# Side-chain changes in a minibinder against a winged helix DNA-binding domain-containing protein

The binder covers a long surface on its target, a winged helix DNA-binding domain-containing protein. At one end lie a short loop of aspartate, leucine and serine and the helix that follows it. The middle is a largely nonpolar patch near the target's N-terminus, and at the other end a helix runs out into serines and a loop.

Target sequence: MHEPRFDPVIHAPARLRICAIAAASSYVEFGELQTRLDLSKSALSKQVAQLTEAGYLSEEYVTRAGRSRLRLALTEDGLQAYRDHVRALKDIIESSAPVEELERPEVSRSDAGSGVE

Starting binder sequence: GPYTEEERKRLIRETLEDIRSAEKLVKLMGQNVEIAYQIFKRAIKKGQPKKTIEKAKELLQSSIKIFQDEIAEYKRLMAKLARLRQ

The predicted pose of the binder on its target:
């Protein structure tokens, strides 16, 4: 079993969310991603292009009711890379967790009370 | 000029939407840099294995690179907006 690999292409916030959404379904429409991520068409296109250029997403245009709709799906390589990345990230995060599960050393407490902006 | 009045107005609207998206991504990547820094600092403090510290450093370096790229895109869009409004 090889060691999980961190993937900087996937690690960007928008691209990680794209991969997560696409991994949960057979495909996702571009318009759905645009709405869910609340990104302009241009901004989302740039994120999608980086994933397709890495070989992690496939694009398929389908025609429905005279309209062309772009479907996105993780490739086999993309699904594997995404799962490996999540595993690698989990390992990094867990290695930094407090030794005691209910107590934090030096009170590295989260000030979650100001997380709403 | 290079644009009709209608084209210029459309480009301004589209650029404003792009700026809003870029601001969101800059903010999210700034938060990711902070998280990656804390992970790296904790790994050193705990005396984690060299491999673990190297992975946390790679996470931090990648996060900084992405953050810088998003800032550069934001600045490019702001310059584009300024030119469209001249």
């Amino acid at each position: 079993m090889h060691e999980p690999r961190f993937d900087p292409v996937i690690h960007a916030p928008a691209r990680l969310r794209i991969c997560a959404i696409a991994a949960a379904s057979s495909y996702v429409e571009f318009g759905e991603l645009q709405t869910r991520l609340d990104l302009s068409k241009s901004a989302l296109s740039k994120q999608v292009a980086q994933l397709t250029e890495a070989g992690y997403l496939s694009e398929e245009y389908v025609t429905r009711a005279g309209r062309s709709r772009l479907r996105l799906a993780l490739t086999e390589d993309g699904l594997q890379a995404y799962r490996d990345h999540v595993r690698a990230l989990k390992d990094i995060i867990e290695s930094s967790a407090p030794v005691e599960e209910l107590e934090r050393p030096e009170v590295s407490r989260s000030d979650a009370g100001s997380g709403v902006e | 000029g290079p644009y009709t009045e209608e084209e210029r107005k459309r480009l301004i609207r589209e650029t404003l939407e792009d700026i809003r998206s870029a601001e969101k991504l800059v903010k999210l990547m700034g938060q990711n840099v902070e998280i990656a820094y804390q992970i790296f600092k904790r790994a050193i403090k705990k005396g984690q294995p060299k491999k673990t510290i190297e992975k946390a450093k790679e996470l931090l370096q990648s996060s900084i690179k992405i953050f810088q790229d998003e800032i550069a895109e934001y600045k490019r869009l702001m310059a584009k907006l300024a030119r469209l409004r001249q």

The binder has 86 residues and lays two helices across this surface. All structures and binding effects described here are computed predictions, and none has been measured. Each variant is made from the best design so far and compared with it.

## 1. N32S/K46N

N32S/K46N, both in the binder's first helix, is predicted to be beneficial. Binder N32 only grazes target H11 and P13, and serine makes no lasting contact there. Binder K46 rests on target S96 and hydrogen-bonds to the A97 backbone, whereas asparagine just skims that stretch. Binder T52 gains contact with target S95, while binder I39 loses its backbone hydrogen bond to S96. The contacts do not clearly explain the gain or assign it to either change. Both are carried forward.

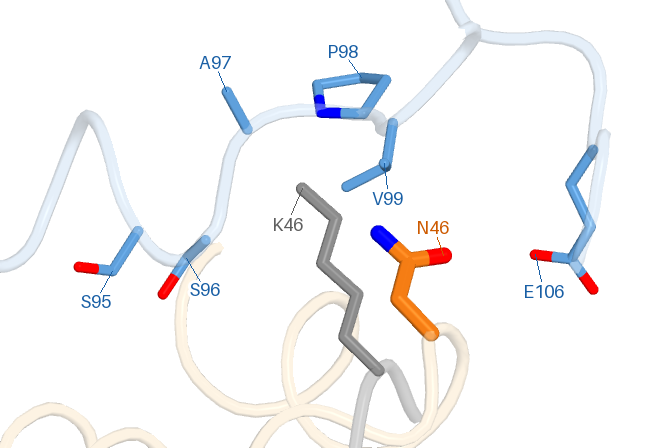
K46N beside target S95, S96, A97, P98 and V99, with the old side chain in gray, the new one in orange and target residues in blue. Throughout, dashed lines are the polar contacts of just the one model drawn; the description keeps to bonds found in a majority of the models.

## 2. D18T

D18T, in the first helix, is predicted to be strongly deleterious. Binder D18 hydrogen-bonds to target S40, and with threonine the binder cannot be placed reliably on the target. A carboxylate is a good partner for a serine hydroxyl, so this design may depend on that pairing, though no trustworthy structure shows it. D18 stays.

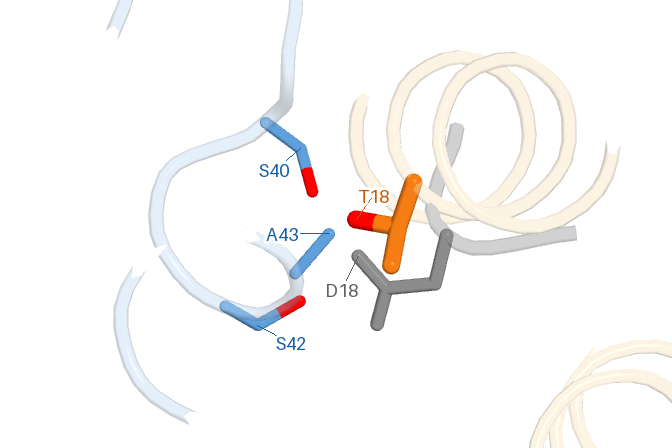
D18T with target S40, S42 and A43.

## 3. K24F

For K24F, the predicted effect is strongly deleterious. Binder K24 reaches from the first helix to target D38, forming a salt bridge with its side chain and a hydrogen bond with its backbone. The variant has no dependable bound arrangement. A phenyl ring offers neither charge nor a hydrogen-bond donor, which probably accounts for the loss. The lysine is retained.

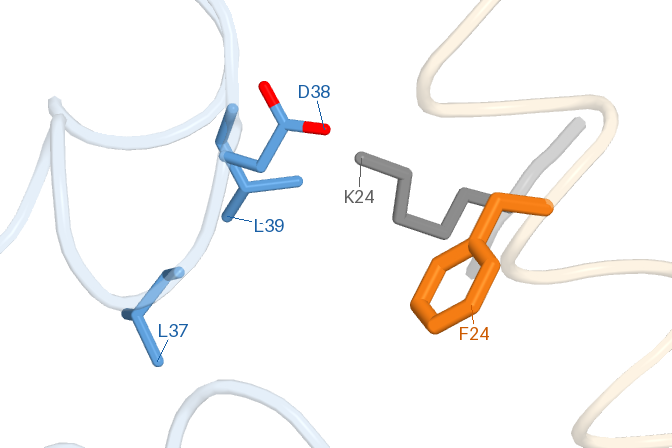
K24F laid onto the earlier design's pose, next to target L37, D38 and L39.

## 4. L28Y

L28Y, one turn further along, is predicted to be deleterious. Leucine and tyrosine both lie against target P13, so no lost contact explains the result. The compact aliphatic side chain may simply fit the proline better than a larger ring with a polar tip. The change is dropped.

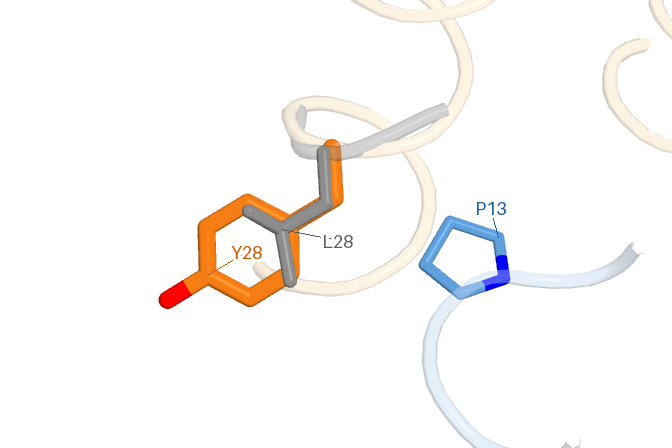
L28Y against target P13.

## 5. Q48A/I53V

Together, Q48A/I53V is predicted to be beneficial. Binder Q48, in the loop between the helices, touches target S95 and hydrogen-bonds to its backbone, and alanine gives up nearly all of that. Position 53, in the second helix, has no steady contact before or after.

The new contacts appear in the first helix, where binder I39 meets target I93 and binder R42 hydrogen-bonds to target S96 and the I93 backbone. The binder may settle a little differently on this target helix, but the two changes cannot be separated here. This becomes the best design so far.

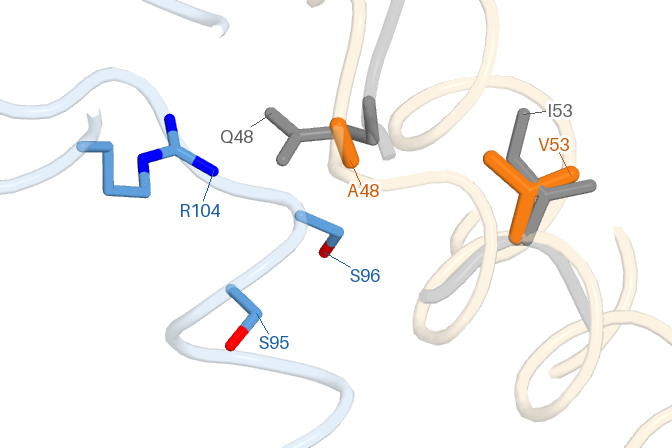
Q48A/I53V near target S95, S96 and R104, with the old binder laid onto the new pose.

## 6. S21M/A43K

S21M/A43K, both in the first helix, is predicted to be strongly deleterious. Binder S21 sits against target L39 and hydrogen-bonds to the backbone and side chain of S40, while binder A43 touches target S96. The variant yields no reliable complex. Methionine is larger than serine and lacks its hydroxyl, making it a plausible cause, but the lysine may contribute too. Neither is kept.

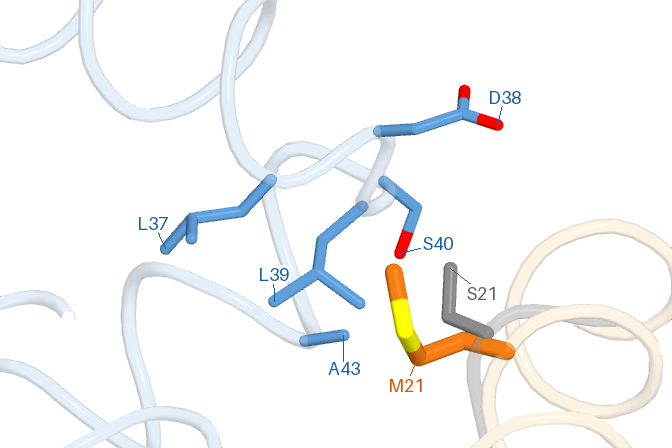
S21M laid onto the earlier design's pose, with target L37, D38, L39, S40 and A43.

## 7. S32F/A43L

The prediction for S32F/A43L is neutral. Binder S32 only brushes target P13, whereas phenylalanine covers target H11, P13 and L16. Leucine at binder position 43 keeps alanine's contact with target S96 and adds S95. However, binder I39 leaves target I93, and R42 loses its hydrogen bonds. Gains and losses may cancel, and the best design so far is unchanged.

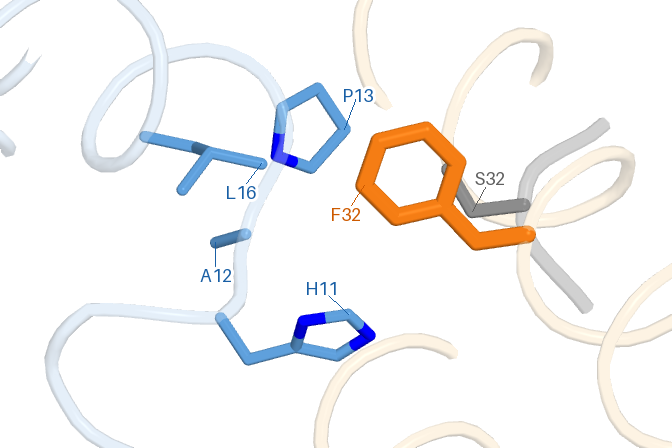
S32F with target H11, A12, P13 and L16.

## 8. E70T/E73D

In the second helix, E70T/E73D is predicted to be strongly deleterious. Binder E70 hardly reaches target A12, but E73 lies along target K46 and forms a salt bridge with it. The variant's position on the target is uncertain. Aspartate keeps the charge but is one methylene shorter, so it may fall short of the lysine, and the β-branched threonine could also weaken the helix. Both glutamates remain.

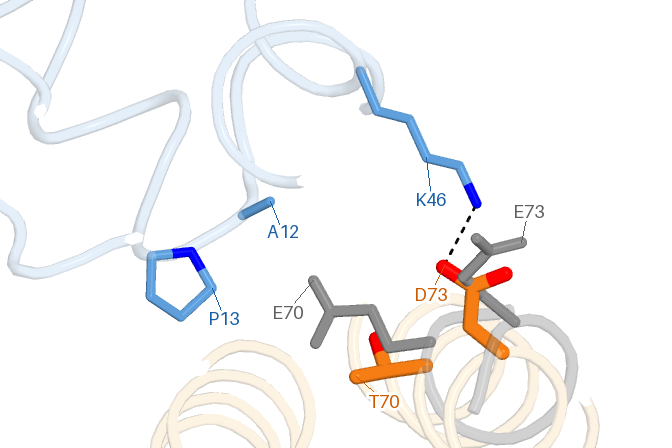
E70T/E73D with target A12, P13 and K46.

## 9. D18W

D18W has a strongly deleterious predicted effect. It replaces the binder aspartate that hydrogen-bonds to target S40, and no credible bound structure emerges. A bulky indole is probably hard to accommodate beside the small residues where the target's loop enters a helix. The change is discarded.

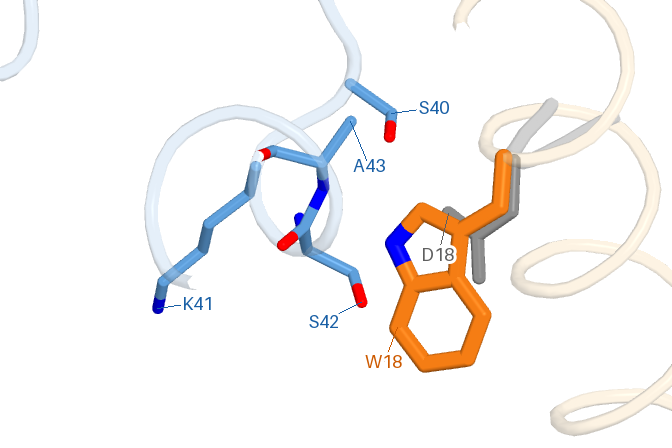
D18W laid onto the earlier design's pose, beside target S40, K41, S42 and A43.

## 10. M29A

M29A, in the first helix, is predicted to be beneficial. Methionine presses on target P13, while alanine scarcely reaches it. Binder R42 also loses its hydrogen bonds to target I93 and S96, so the contacts offer no direct explanation. Alanine favors a helix, and removing a long, flexible side chain may let the binder sit more easily over the proline. M29A joins the best design so far.

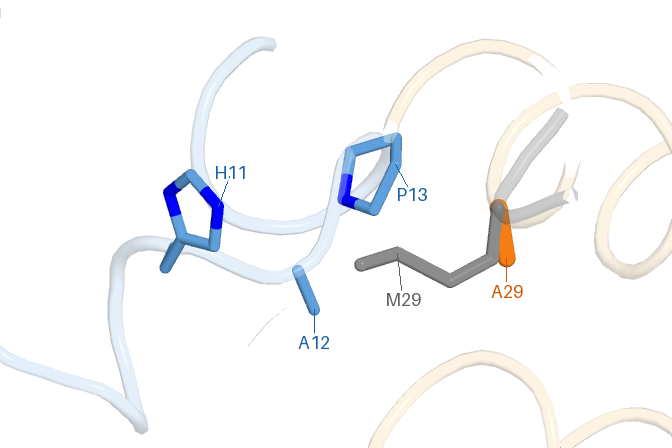
M29A with target H11, A12 and P13.

## 11. S32N/A48Q

S32N/A48Q restores two starting residues and is predicted to be neutral. Binder position 32 stays at the fringe of target H11 and P13. Glutamine regains its hydrogen bond to the target S95 backbone, and binder A43 meets target S96. Against that, binder I39 parts from target I93, and hydrogen bonds are lost from binder S21 to the target S40 side chain and from binder S63 to target H11. This looks like an even trade, and S32 and A48 stay.

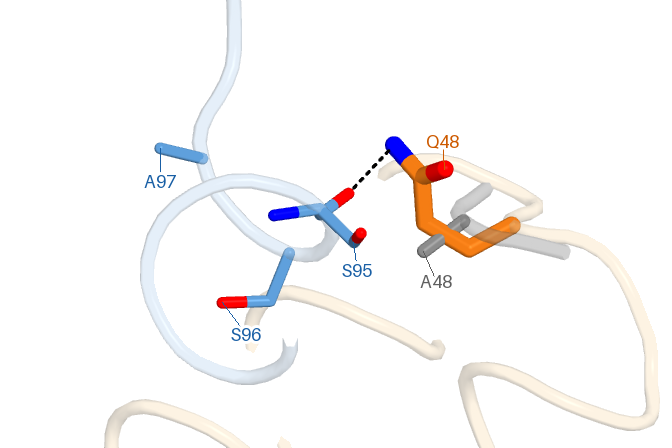
A48Q beside target S95, S96 and A97.

## 12. G1P/V53I

G1P/V53I is predicted to make no appreciable difference. Neither the binder's N-terminal residue nor position 53 holds a contact with the target, before or after. Since isoleucine returns at no apparent cost, valine may have mattered little in variant 5, although neither variant tests it alone. The pair is not adopted.

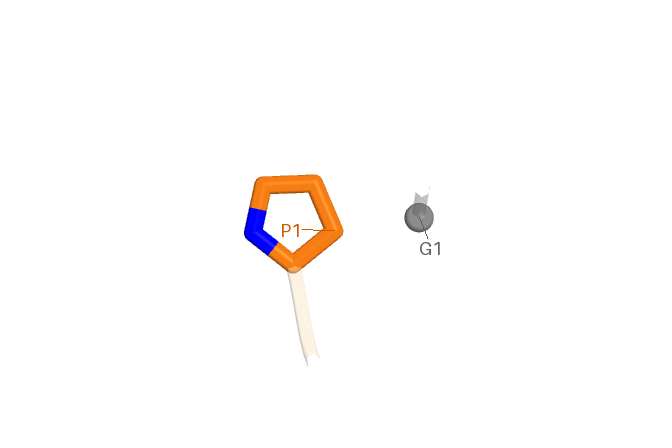
G1P, with no target residue close enough to be drawn.

## 13. D18T

D18T, now in a design that also carries M29A/Q48A/I53V, is predicted to be neutral. Threonine keeps a hydrogen bond to target S40 and adds contact with S42. Binder S21 loses its bond to the S40 side chain, while binder R76 no longer sits near the like charge of target K46.

The same change is strongly deleterious in the prediction for variant 2. Perhaps the intervening changes seat the binder securely enough for a hydroxyl to stand in for the carboxylate. D18 is retained.

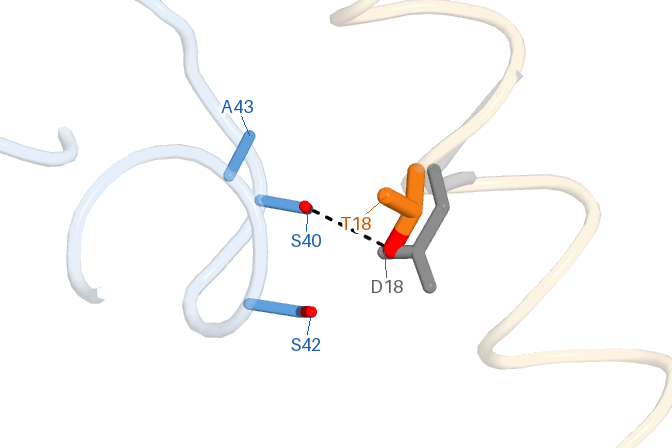
D18T next to target S40, S42 and A43.

## 14. L16E/I39L

A neutral effect is predicted for L16E/I39L, both in the first helix. Binder position 16 makes no stable target contact with either side chain. At binder position 39, leucine keeps the contact with target I93 and extends it to I92, and binder E58 comes against target F6. These target isoleucines seem to accept either aliphatic shape. Neither change is carried forward.

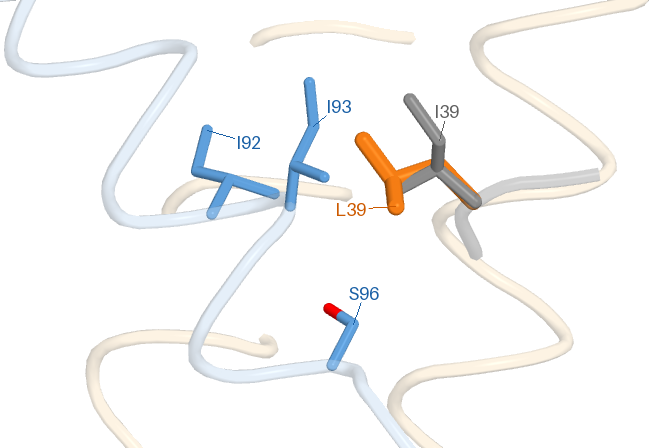
I39L with target I92, I93 and S96.

## 15. A48I/A56I

A48I/A56I is predicted to be neutral. Isoleucine in the binder's loop rests on target S96, which alanine only grazes, while position 56 in the second helix remains marginal to the interface. Binder R42 swaps its packing against S96 for a hydrogen bond, and binder I39 and L59 lose contact with target I93 and L89, respectively. The added bulk appears merely to redistribute contacts, and both alanines stay.

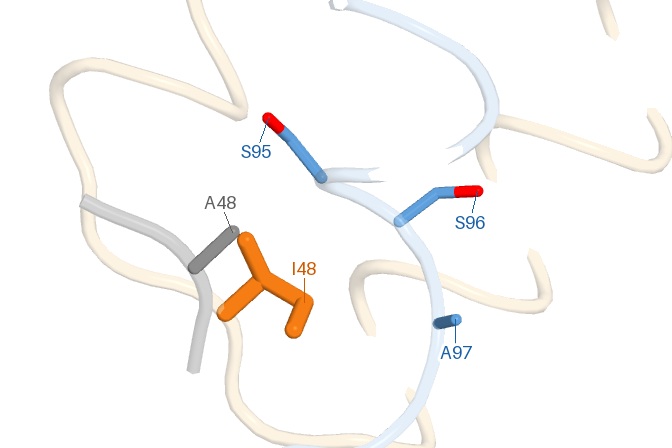
A48I beside target S95, S96 and A97.

## 16. S21Y

S21Y is predicted to be strongly deleterious. Tyrosine still lies against target L39 but loses serine's hydrogen bonds to the backbone and side chain of S40. Binder L25 shifts from target L39 to A14, and binder S63 lets go of target H11. New contacts from binder D18 to target S42 and from binder A43 to target S96 evidently do not compensate. Tyrosine's hydroxyl probably sits too far from the helix to replace serine's, and a need for a small polar residue here would also fit variant 6. S21 is kept.

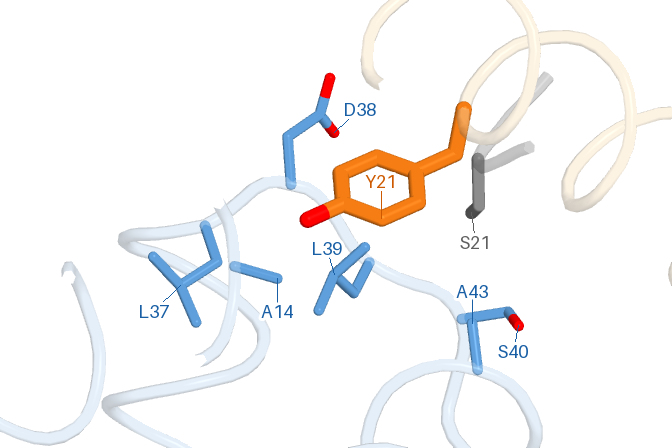
S21Y with target A14, L37, D38, L39, S40 and A43.

## 17. A56S/K65G

For A56S/K65G, both in the second helix, the prediction is neutral. Serine, like alanine, only skims target I92, and binder position 65 has no persistent contact either way. Binder R42 regains its hydrogen bonds to target I93 and S96, and binder T52 touches S96. These contacts may be worth little, or glycine's cost to the helix may offset them. The changes are set aside.

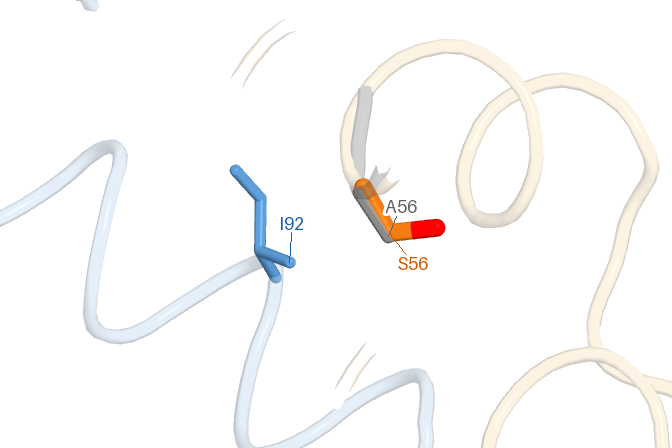
A56S near target I92.

## The final design and what the target wants

The best design overall is variant 10, which carries M29A/N32S/K46N/Q48A/I53V. Relative to the start, the combination is predicted to be strongly beneficial.

Final binder sequence: GPYTEEERKRLIRETLEDIRSAEKLVKLAGQSVEIAYQIFKRAIKNGAPKKTVEKAKELLQSSIKIFQDEIAEYKRLMAKLARLRQ

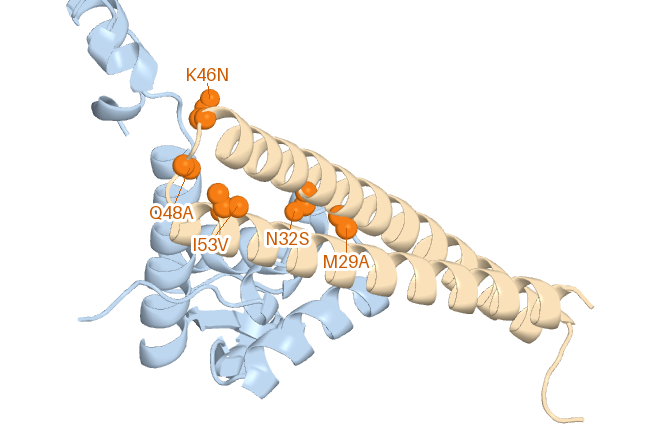
The whole final complex, with the target in pale blue, the binder in pale orange and side chains that differ from the start as orange spheres.

The predictions favor a close polar match to the target's D38–S40 loop: a small hydroxyl side chain at binder position 21, lysine at 24 for target D38, and a compact hydrogen-bonding residue at 18. Aspartate is the safer choice at 18, since threonine is tolerated in only one of the two designs that receive it. Keeping binder E70 and E73 together is also favored, with E73 reaching target K46.

The middle of the modelled interface is mostly nonpolar. Binder L25 meets target L39, and binder L28, preferred over tyrosine, meets target P13. Binder L59 lies among target F6, H11, L89 and I92, with binder I66 against target H11 and A12. Binder S63 hydrogen-bonds to H11, and binder K51 and K55 pair with target E3. Of these binder positions only 28 is varied, so the roles of the others rest on the computed structure alone.

Near the target's I92–P98 stretch, the predictions accept isoleucine or leucine at binder position 39, and binder N46 ends up hydrogen-bonded to the target S96 backbone. The hydrogen bonds of binder R42 come and go without tracking the outcome. Every retained change shortens a side chain, though only alanine at 29 is shown to help by itself. Overall, the predictions favor modest side chains around these contacts, and argue against adding bulk just to touch more of the target, above all aromatic rings at binder positions 18, 21 and 24.